Nanobody substitutions against the protease Prp

The target is the ribosomal processing cysteine protease Prp from Clostridia.

Target sequence: MIKISIKKNANGAYRGFRVFGHAGFDDYGRDIVCASVSVLVINTINSIEHFTKDSFDLVSDEDQGLIELNFKNNLISDKTTLLLDSLVLGLQGIEENYENEYIKLILEEV

Starting nanobody, numbered sequentially rather than by an antibody scheme: QVQLQQSGGGLVQAGGSLRLSCAASGRTSSIFVTGWFRQAPGKEREFVGGILWSSGYTTYADSVRGRFTISRDDAKATVYLQMNSLKPEDTAVYYCATSSYLSFRALDSSKAIWGQGTQVTVSS

Predicted starting complex, target first:
Amino acid sequence: MIKISIKKNANGAYRGFRVFGHAGFDDYGRDIVCASVSVLVINTINSIEHFTKDSFDLVSDEDQGLIELNFKNNLISDKTTLLLDSLVLGLQGIEENYENEYIKLILEEV
Amino acid sequence: QVQLQQSGGGLVQAGGSLRLSCAASGRTSSIFVTGWFRQAPGKEREFVGGILWSSGYTTYADSVRGRFTISRDDAKATVYLQMNSLKPEDTAVYYCATSSYLSFRALDSSKAIWGQGTQVTVSS
């Protein structure tokens, strides 16, 4: 199971996200959930880096299937908010299609 | 879990204004969208407008565009529906609804959380 934590402050503003785990290497033989999550997450990180000036810390651990992003500054740009809304929209679509068996999206208040 | 408490309805003459409130409590950080719906007697419930909590983006049904405004107070977890230039056709029970899914379409699902409803009556 892939666990995805979307981090928001009390005002609902994004603070970062954490992706952890694997979808299960035997479940579908195609690993389509892992690929779909990976593409969405990596594209979002690259888009924030290429299209915004928002600063973030990025941690990854390939053995654990960990990717974690935390914004350094209190305020993030409207572009980053849109990119993170787009990420959440896509992840909720994957979660809906697989009925929470292979992916779990949670909201974490920081 | 999220609970919604509505307020602000009542009787007003045509051309008047009202502001409805939808106050959320509980796990409000799980909310991505809030929408307003209305149902007149003998009619189906219809979408009035909605707001994304992340960006403040708003959308409106054509019948209310330019007259109604949706806003949110981040500190109070409260969404408002400001209704201006009211017409007798706006008479209905107004409901707010929220979802943890980032889609206004999710407000029409069994997973949406609904407020109790507030009567708005516009006299001619």

All structures and binding effects described here are computed predictions, not measurements.

Might the Y101Q variant be expected to bind the target more poorly? Yes, poorer binding is expected. In the binder's CDR3 loop, Tyr101 rests against the target's Gln92. With glutamine there, the binder cannot be placed reliably, so its new contacts are unknown. The ring may supply a broad packing surface that a slim, flexible amide lacks. The starting design remains the running best.

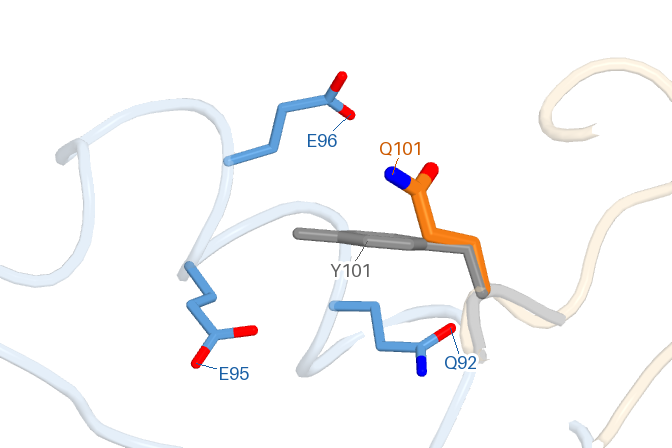
Y101Q is overlaid on the earlier design's pose, with the old side chain gray, the new one orange, and target residues Gln92, Glu95 and Glu96 blue. The close-ups each come from a single predicted structure, whose polar contacts are dashed; the text follows the consensus of the predictions, so the two can differ.

Does the S55Y+L102W variant bind more tightly than the running best? No, it is predicted to bind less tightly and is set aside. Binder Ser55, in CDR2, only grazes target Thr81 and Asp85. Leu102, in CDR3, lies against target Asp85 and Val88, and its backbone hydrogen-bonds to Gln92. The variant has no dependable bound structure. Crowding by either large ring is plausible, but their effects cannot be separated.

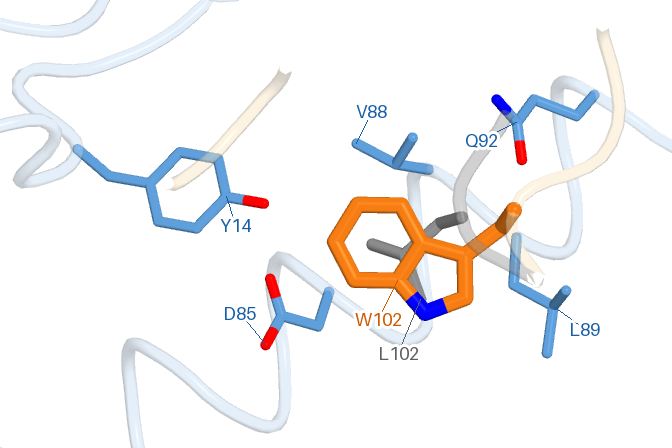
L102W is shown with target Tyr14, Asp85, Val88, Leu89 and Gln92.

If we make S29M+I31L, do we lose affinity? Yes, predicted affinity falls, and neither substitution is kept. In the starting design, both CDR1 residues hydrogen-bond through their backbones to target Lys8, and Ser29 also leans on target Glu109. The variant's position on the target is uncertain. Side chains can influence backbone shape, so either change might disturb the loop's approach to Lys8.

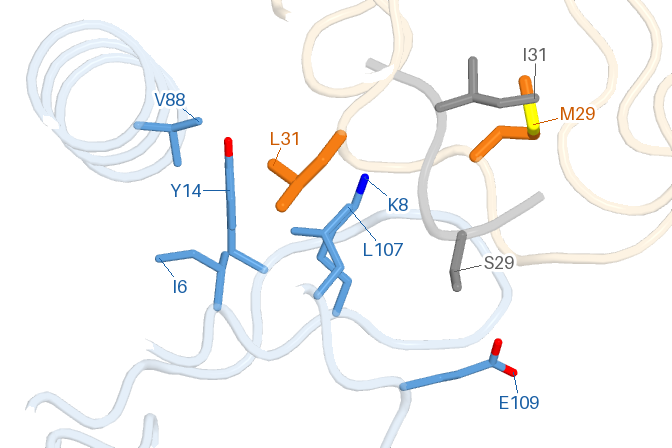
S29M+I31L is superimposed on the earlier pose, with target Lys8, Tyr14, Leu107 and Glu109.

Does L102R reduce how well the binder holds onto the target? Yes, the modelled hold is reduced, so leucine stays. Arginine might seem a natural partner for target Asp85, which the binder's Leu102 touches along with Val88, yet no convincing complex emerges. Its long side chain may fit this spot too poorly to profit from the opposite charge.

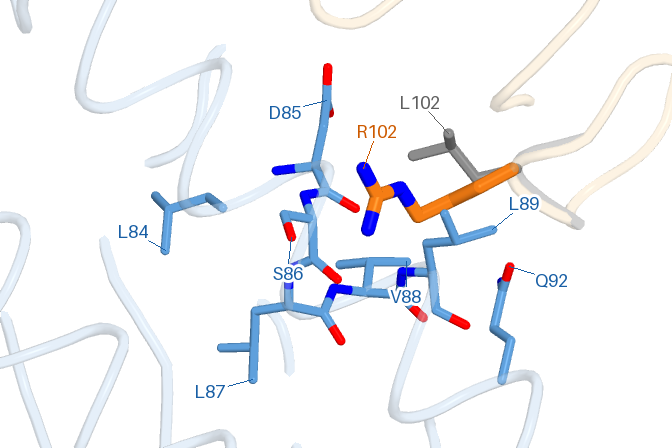
L102R is laid over the earlier pose among target residues including Asp85, Val88, Leu89 and Gln92.

Were the binder to carry S29I+S54T, how would it fare relative to the running best? It is predicted to fare better. In CDR1, Ile29 preserves serine's backbone hydrogen bond to target Lys8 and its contact with Glu109, and adds packing against Lys8. In CDR2, Thr54 retains the hydrogen bond to target Asp85 and now touches Tyr14. Both add nonpolar surface without sacrificing a bond, which may explain the gain, though neither is tested alone here. This variant becomes the running best.

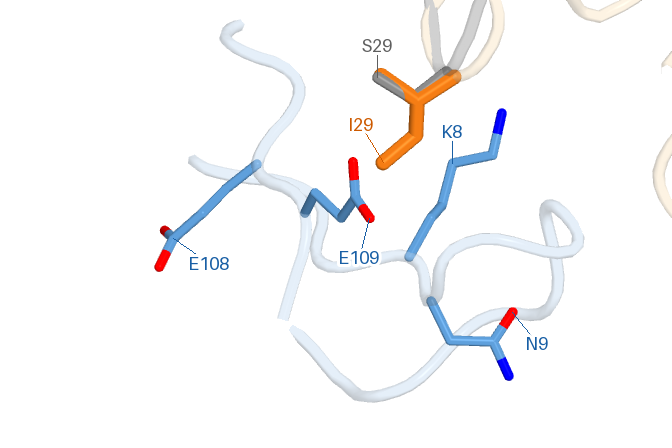
S29I is shown beside target Lys8, Asn9, Glu108 and Glu109.

Is Y101S+L102Y a help, a hindrance, or neither for binding? The prediction is a large hindrance, and the pair is dropped. Serine removes the binder ring that lies on target Gln92, while tyrosine puts a bulky ring where leucine meets target Asp85 and Val88. No trustworthy placement shows the new contacts. Lost packing, crowding or both could be responsible.

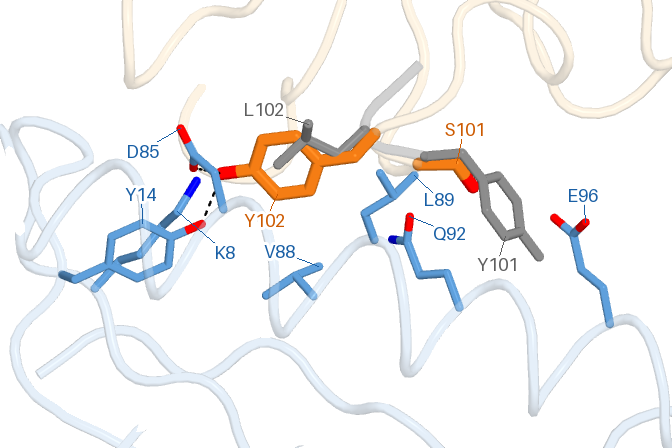
Y101S+L102Y appears with target residues including Asp85, Val88, Gln92 and Glu96.

Might T54R+S100L be expected to bind more poorly? Yes, much poorer binding is expected, and the running best stands. Binder Thr54 touches target Tyr14 and hydrogen-bonds to Asp85, while Ser100 in CDR3 bonds through its backbone to target Gln92. Both replacements are considerably larger and may not fit, but the variant's binding arrangement is too uncertain to confirm this.

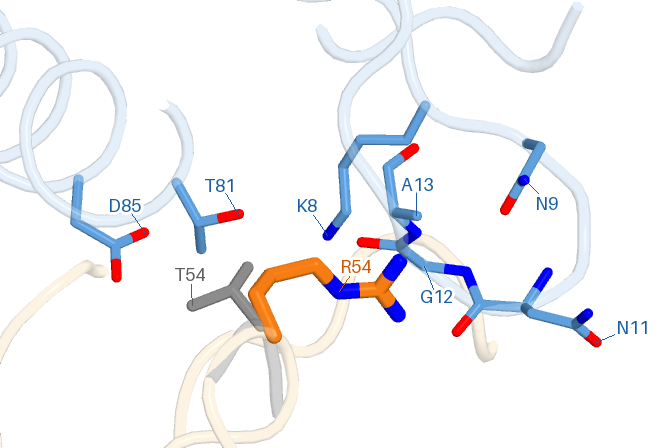
T54R is overlaid on the earlier pose, with target Lys8, Asn11, Thr81 and Asp85.

Does the Y101T+L102G variant bind more tightly than the running best? No, it is predicted to bind far less tightly and is discarded. These two CDR3 residues normally cover target Gln92, Asp85 and Val88. Threonine offers less surface than tyrosine, and glycine has no side chain and can loosen a loop. Either effect could contribute, though there is no reliable complex to inspect.

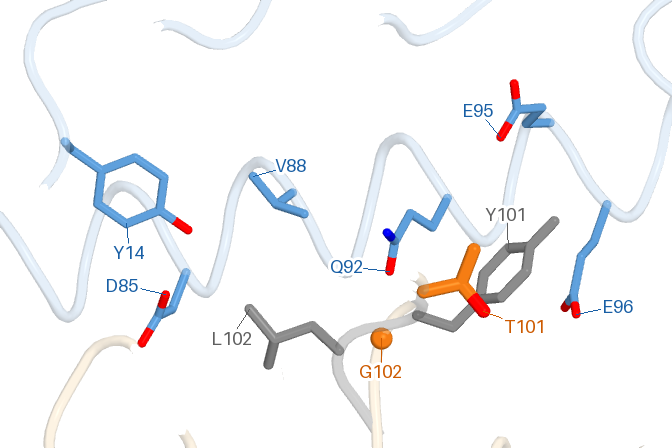
Y101T+L102G is superimposed on the earlier pose, with target Asp85, Val88, Gln92 and Glu96.

If we make S30D+L52R, do we lose affinity? No, we gain a great deal of predicted affinity, and both substitutions join the running best. The contacts do not explain why. Before and after, binder position 30 in CDR1 only brushes target Leu107, and position 52 in CDR2 only brushes target Asp85. The binder's Leu102 even loses its packing against target Val88. Longer-range attraction between Arg52 and Asp85 is conceivable, but no salt bridge appears, and neither substitution can take the credit alone.

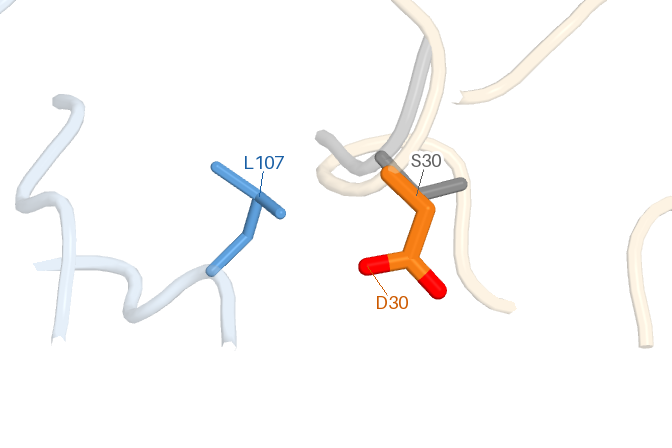
S30D is shown with target Leu107.

Does T54P reduce how well the binder holds on? Yes, the computed hold is greatly reduced, so threonine stays. Proline lacks the hydroxyl with which the binder's Thr54 can bond to target Asp85, and its ring restricts the backbone. Losing that bond or bending CDR2 away from target Tyr14 could account for the result, although the variant cannot be positioned with confidence.

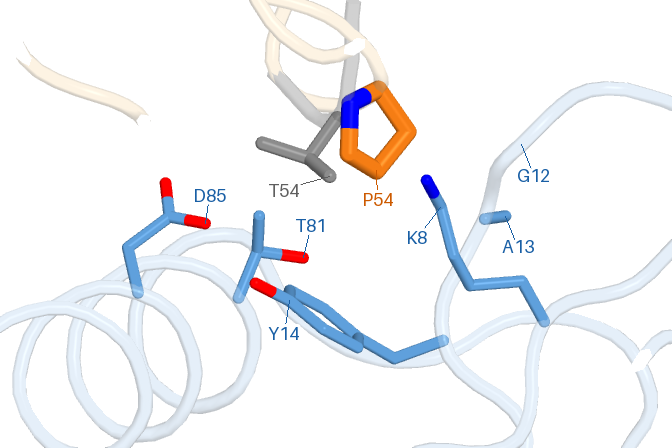
T54P is laid over the earlier pose, with target Lys8, Tyr14, Thr81 and Asp85.

Were the binder to carry L102P, how would it fare? It is expected to be about on par with the running best, which keeps leucine. Pro102 gives up the backbone hydrogen bond to target Gln92, consistent with proline having no amide hydrogen, but extends its packing from target Asp85 to Val88 and Leu89. Meanwhile, target Glu96 gains a hydrogen bond and packing from binder Tyr101, plus a salt bridge from binder Lys111. These gains seem only to offset the loss.

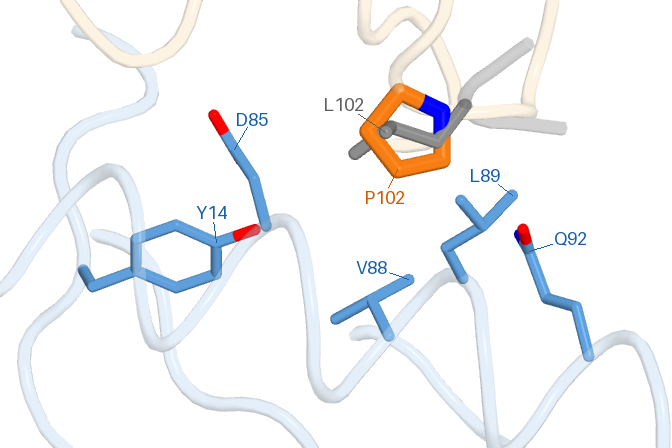
L102P appears with target Tyr14, Asp85, Val88, Leu89 and Gln92.

What is the verdict on L102N: a help, a hindrance, or neither? It is a predicted help, and it enters the running best. Where leucine simply rests against target Asp85, Asn102 hydrogen-bonds to both that residue's side chain and its backbone. The backbone bond to target Gln92 survives, and binder Tyr101 gains contact with target Leu89. A compact amide apparently suits the polar groups on this helix better than a hydrocarbon does.

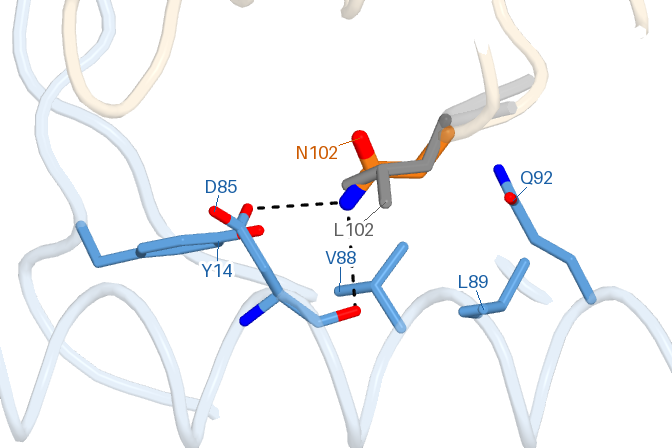
L102N is shown among target Tyr14, Asp85, Val88, Leu89 and Gln92.

Might F32L+Y101R be expected to bind more poorly? Yes, far poorer binding is expected, and the pair is not kept. In CDR1, Phe32 nestles among target Lys8, Tyr14, Val88 and Leu107, whereas Leu32 reaches only Leu107. Binder Arg101 loses tyrosine's contact with target Leu89 but still lies against Gln92, adding a hydrogen bond to its backbone and a salt bridge to Glu96. Elsewhere, binder Ile29 loses contact with target Leu107, and framework Arg72 loses its bond to the backbone of target Asn11. The new polar contacts seem unable to repay such widespread losses.

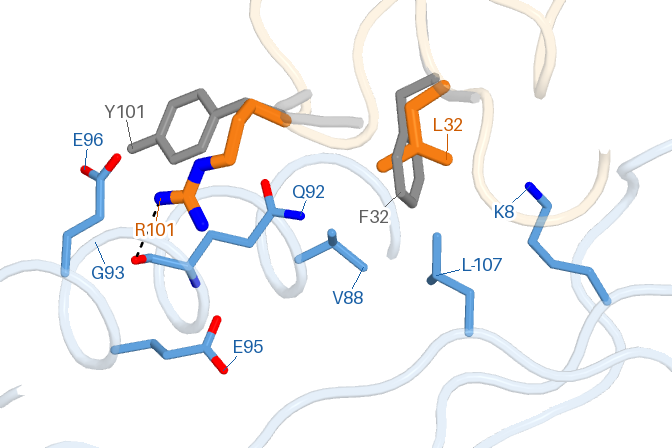
F32L+Y101R is shown with target residues including Lys8, Val88, Gln92, Glu96 and Leu107.

Does the D30E+Y101T variant bind more tightly than the running best? No, it binds far less tightly in the model and is set aside. Binder Asp30 grazes target Leu107, while the longer Glu30 finds no stable partner. Thr101 scarcely reaches target Gln92, where tyrosine covers both Gln92 and Leu89. Binder Arg27 also loses its hydrogen bond to the backbone of target Leu107. The missing ring is a plausible cause, but a disturbed CDR1 may share the blame.

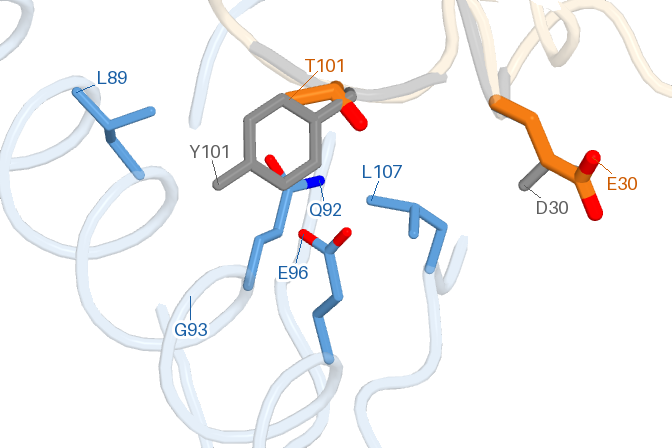
D30E+Y101T appears with target Leu89, Gln92, Glu96 and Leu107.

If we make I29S+N102P, do we lose affinity? Yes, predicted affinity falls sharply, leaving the running best unchanged. Binder Ser29 keeps the backbone bond to target Lys8 but loses isoleucine's packing against Lys8, Leu107, Glu108 and Glu109. Pro102 exchanges asparagine's hydrogen bonds for contact with target Asp85, Val88 and Leu89. Binder Tyr101 leaves Leu89 and instead touches and hydrogen-bonds to target Glu96. Proline earlier only matched leucine, which asparagine then surpassed, so both substitutions may carry a cost.

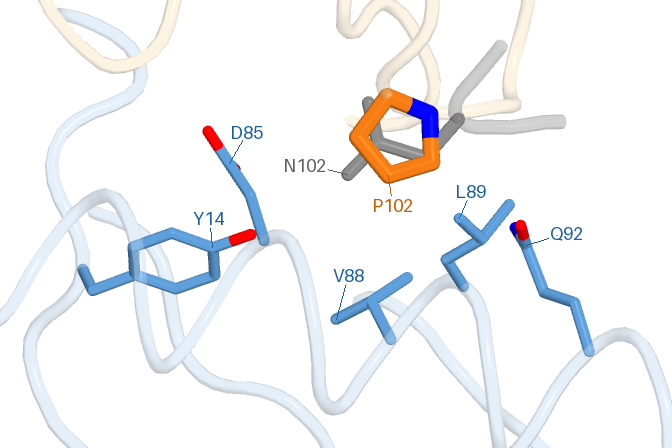
N102P is shown beside target Tyr14, Asp85, Val88, Leu89 and Gln92.

Were the binder to carry I29W+Y101W, how would it fare? It is predicted to fare far worse than the running best and is not adopted. Binder Trp29 retains the backbone bond to target Lys8 and the contacts with Leu107, Glu108 and Glu109, but no longer packs against Lys8. Trp101 stays on target Gln92 while trading Leu89 for Glu96. Fit may matter more than size at one or both positions, though these modest shifts do not fully explain so large a drop.

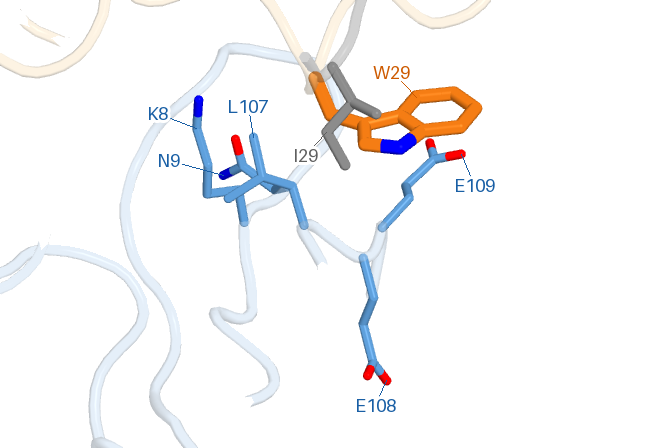
I29W appears with target Lys8, Asn9, Leu107, Glu108 and Glu109.

The best design overall carries S29I+S30D+L52R+S54T+L102N. It is predicted to bind far better than the starting nanobody, and its interface is modelled with confidence.

Final sequence: QVQLQQSGGGLVQAGGSLRLSCAASGRTIDIFVTGWFRQAPGKEREFVGGIRWTSGYTTYADSVRGRFTISRDDAKATVYLQMNSLKPEDTAVYYCATSSYNSFRALDSSKAIWGQGTQVTVSS

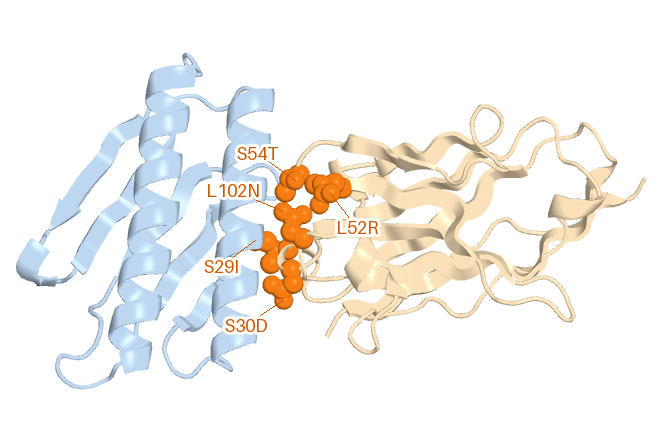
The whole final complex shows the target in pale blue and the binder in pale orange, with side chains that differ from the start as orange spheres.

Against this target, the predictions favor a CDR1 that combines backbone hydrogen bonds with close nonpolar packing. Binder Ile29 and Ile31 bond to target Lys8, Ile29 also lies along the strand from Leu107 to Glu109, and the aromatic Phe32 spans target Lys8, Tyr14, Val88 and Leu107. Binder Arg27 adds a bond to the backbone of target Leu107, while framework Arg72 and Asp74 meet target Asn11.

Along the target's helix, they favor compact polar partners for Asp85, namely binder Thr54 and Asn102. Target Gln92 takes backbone hydrogen bonds from binder positions 100 and 102, and tyrosine at 101 covers target Leu89 and Gln92. Binder Asp30 and Arg52 are strongly favored as a pair, for reasons the contacts leave open.

The predictions argue against proline at binder position 54, arginine at 102 and replacing Tyr101, since every variant lacking that tyrosine does worse. Large rings or glycine at 102, methionine or tryptophan at 29, leucine at 32 and arginine at 54 also warrant caution, although each is tested only alongside another substitution.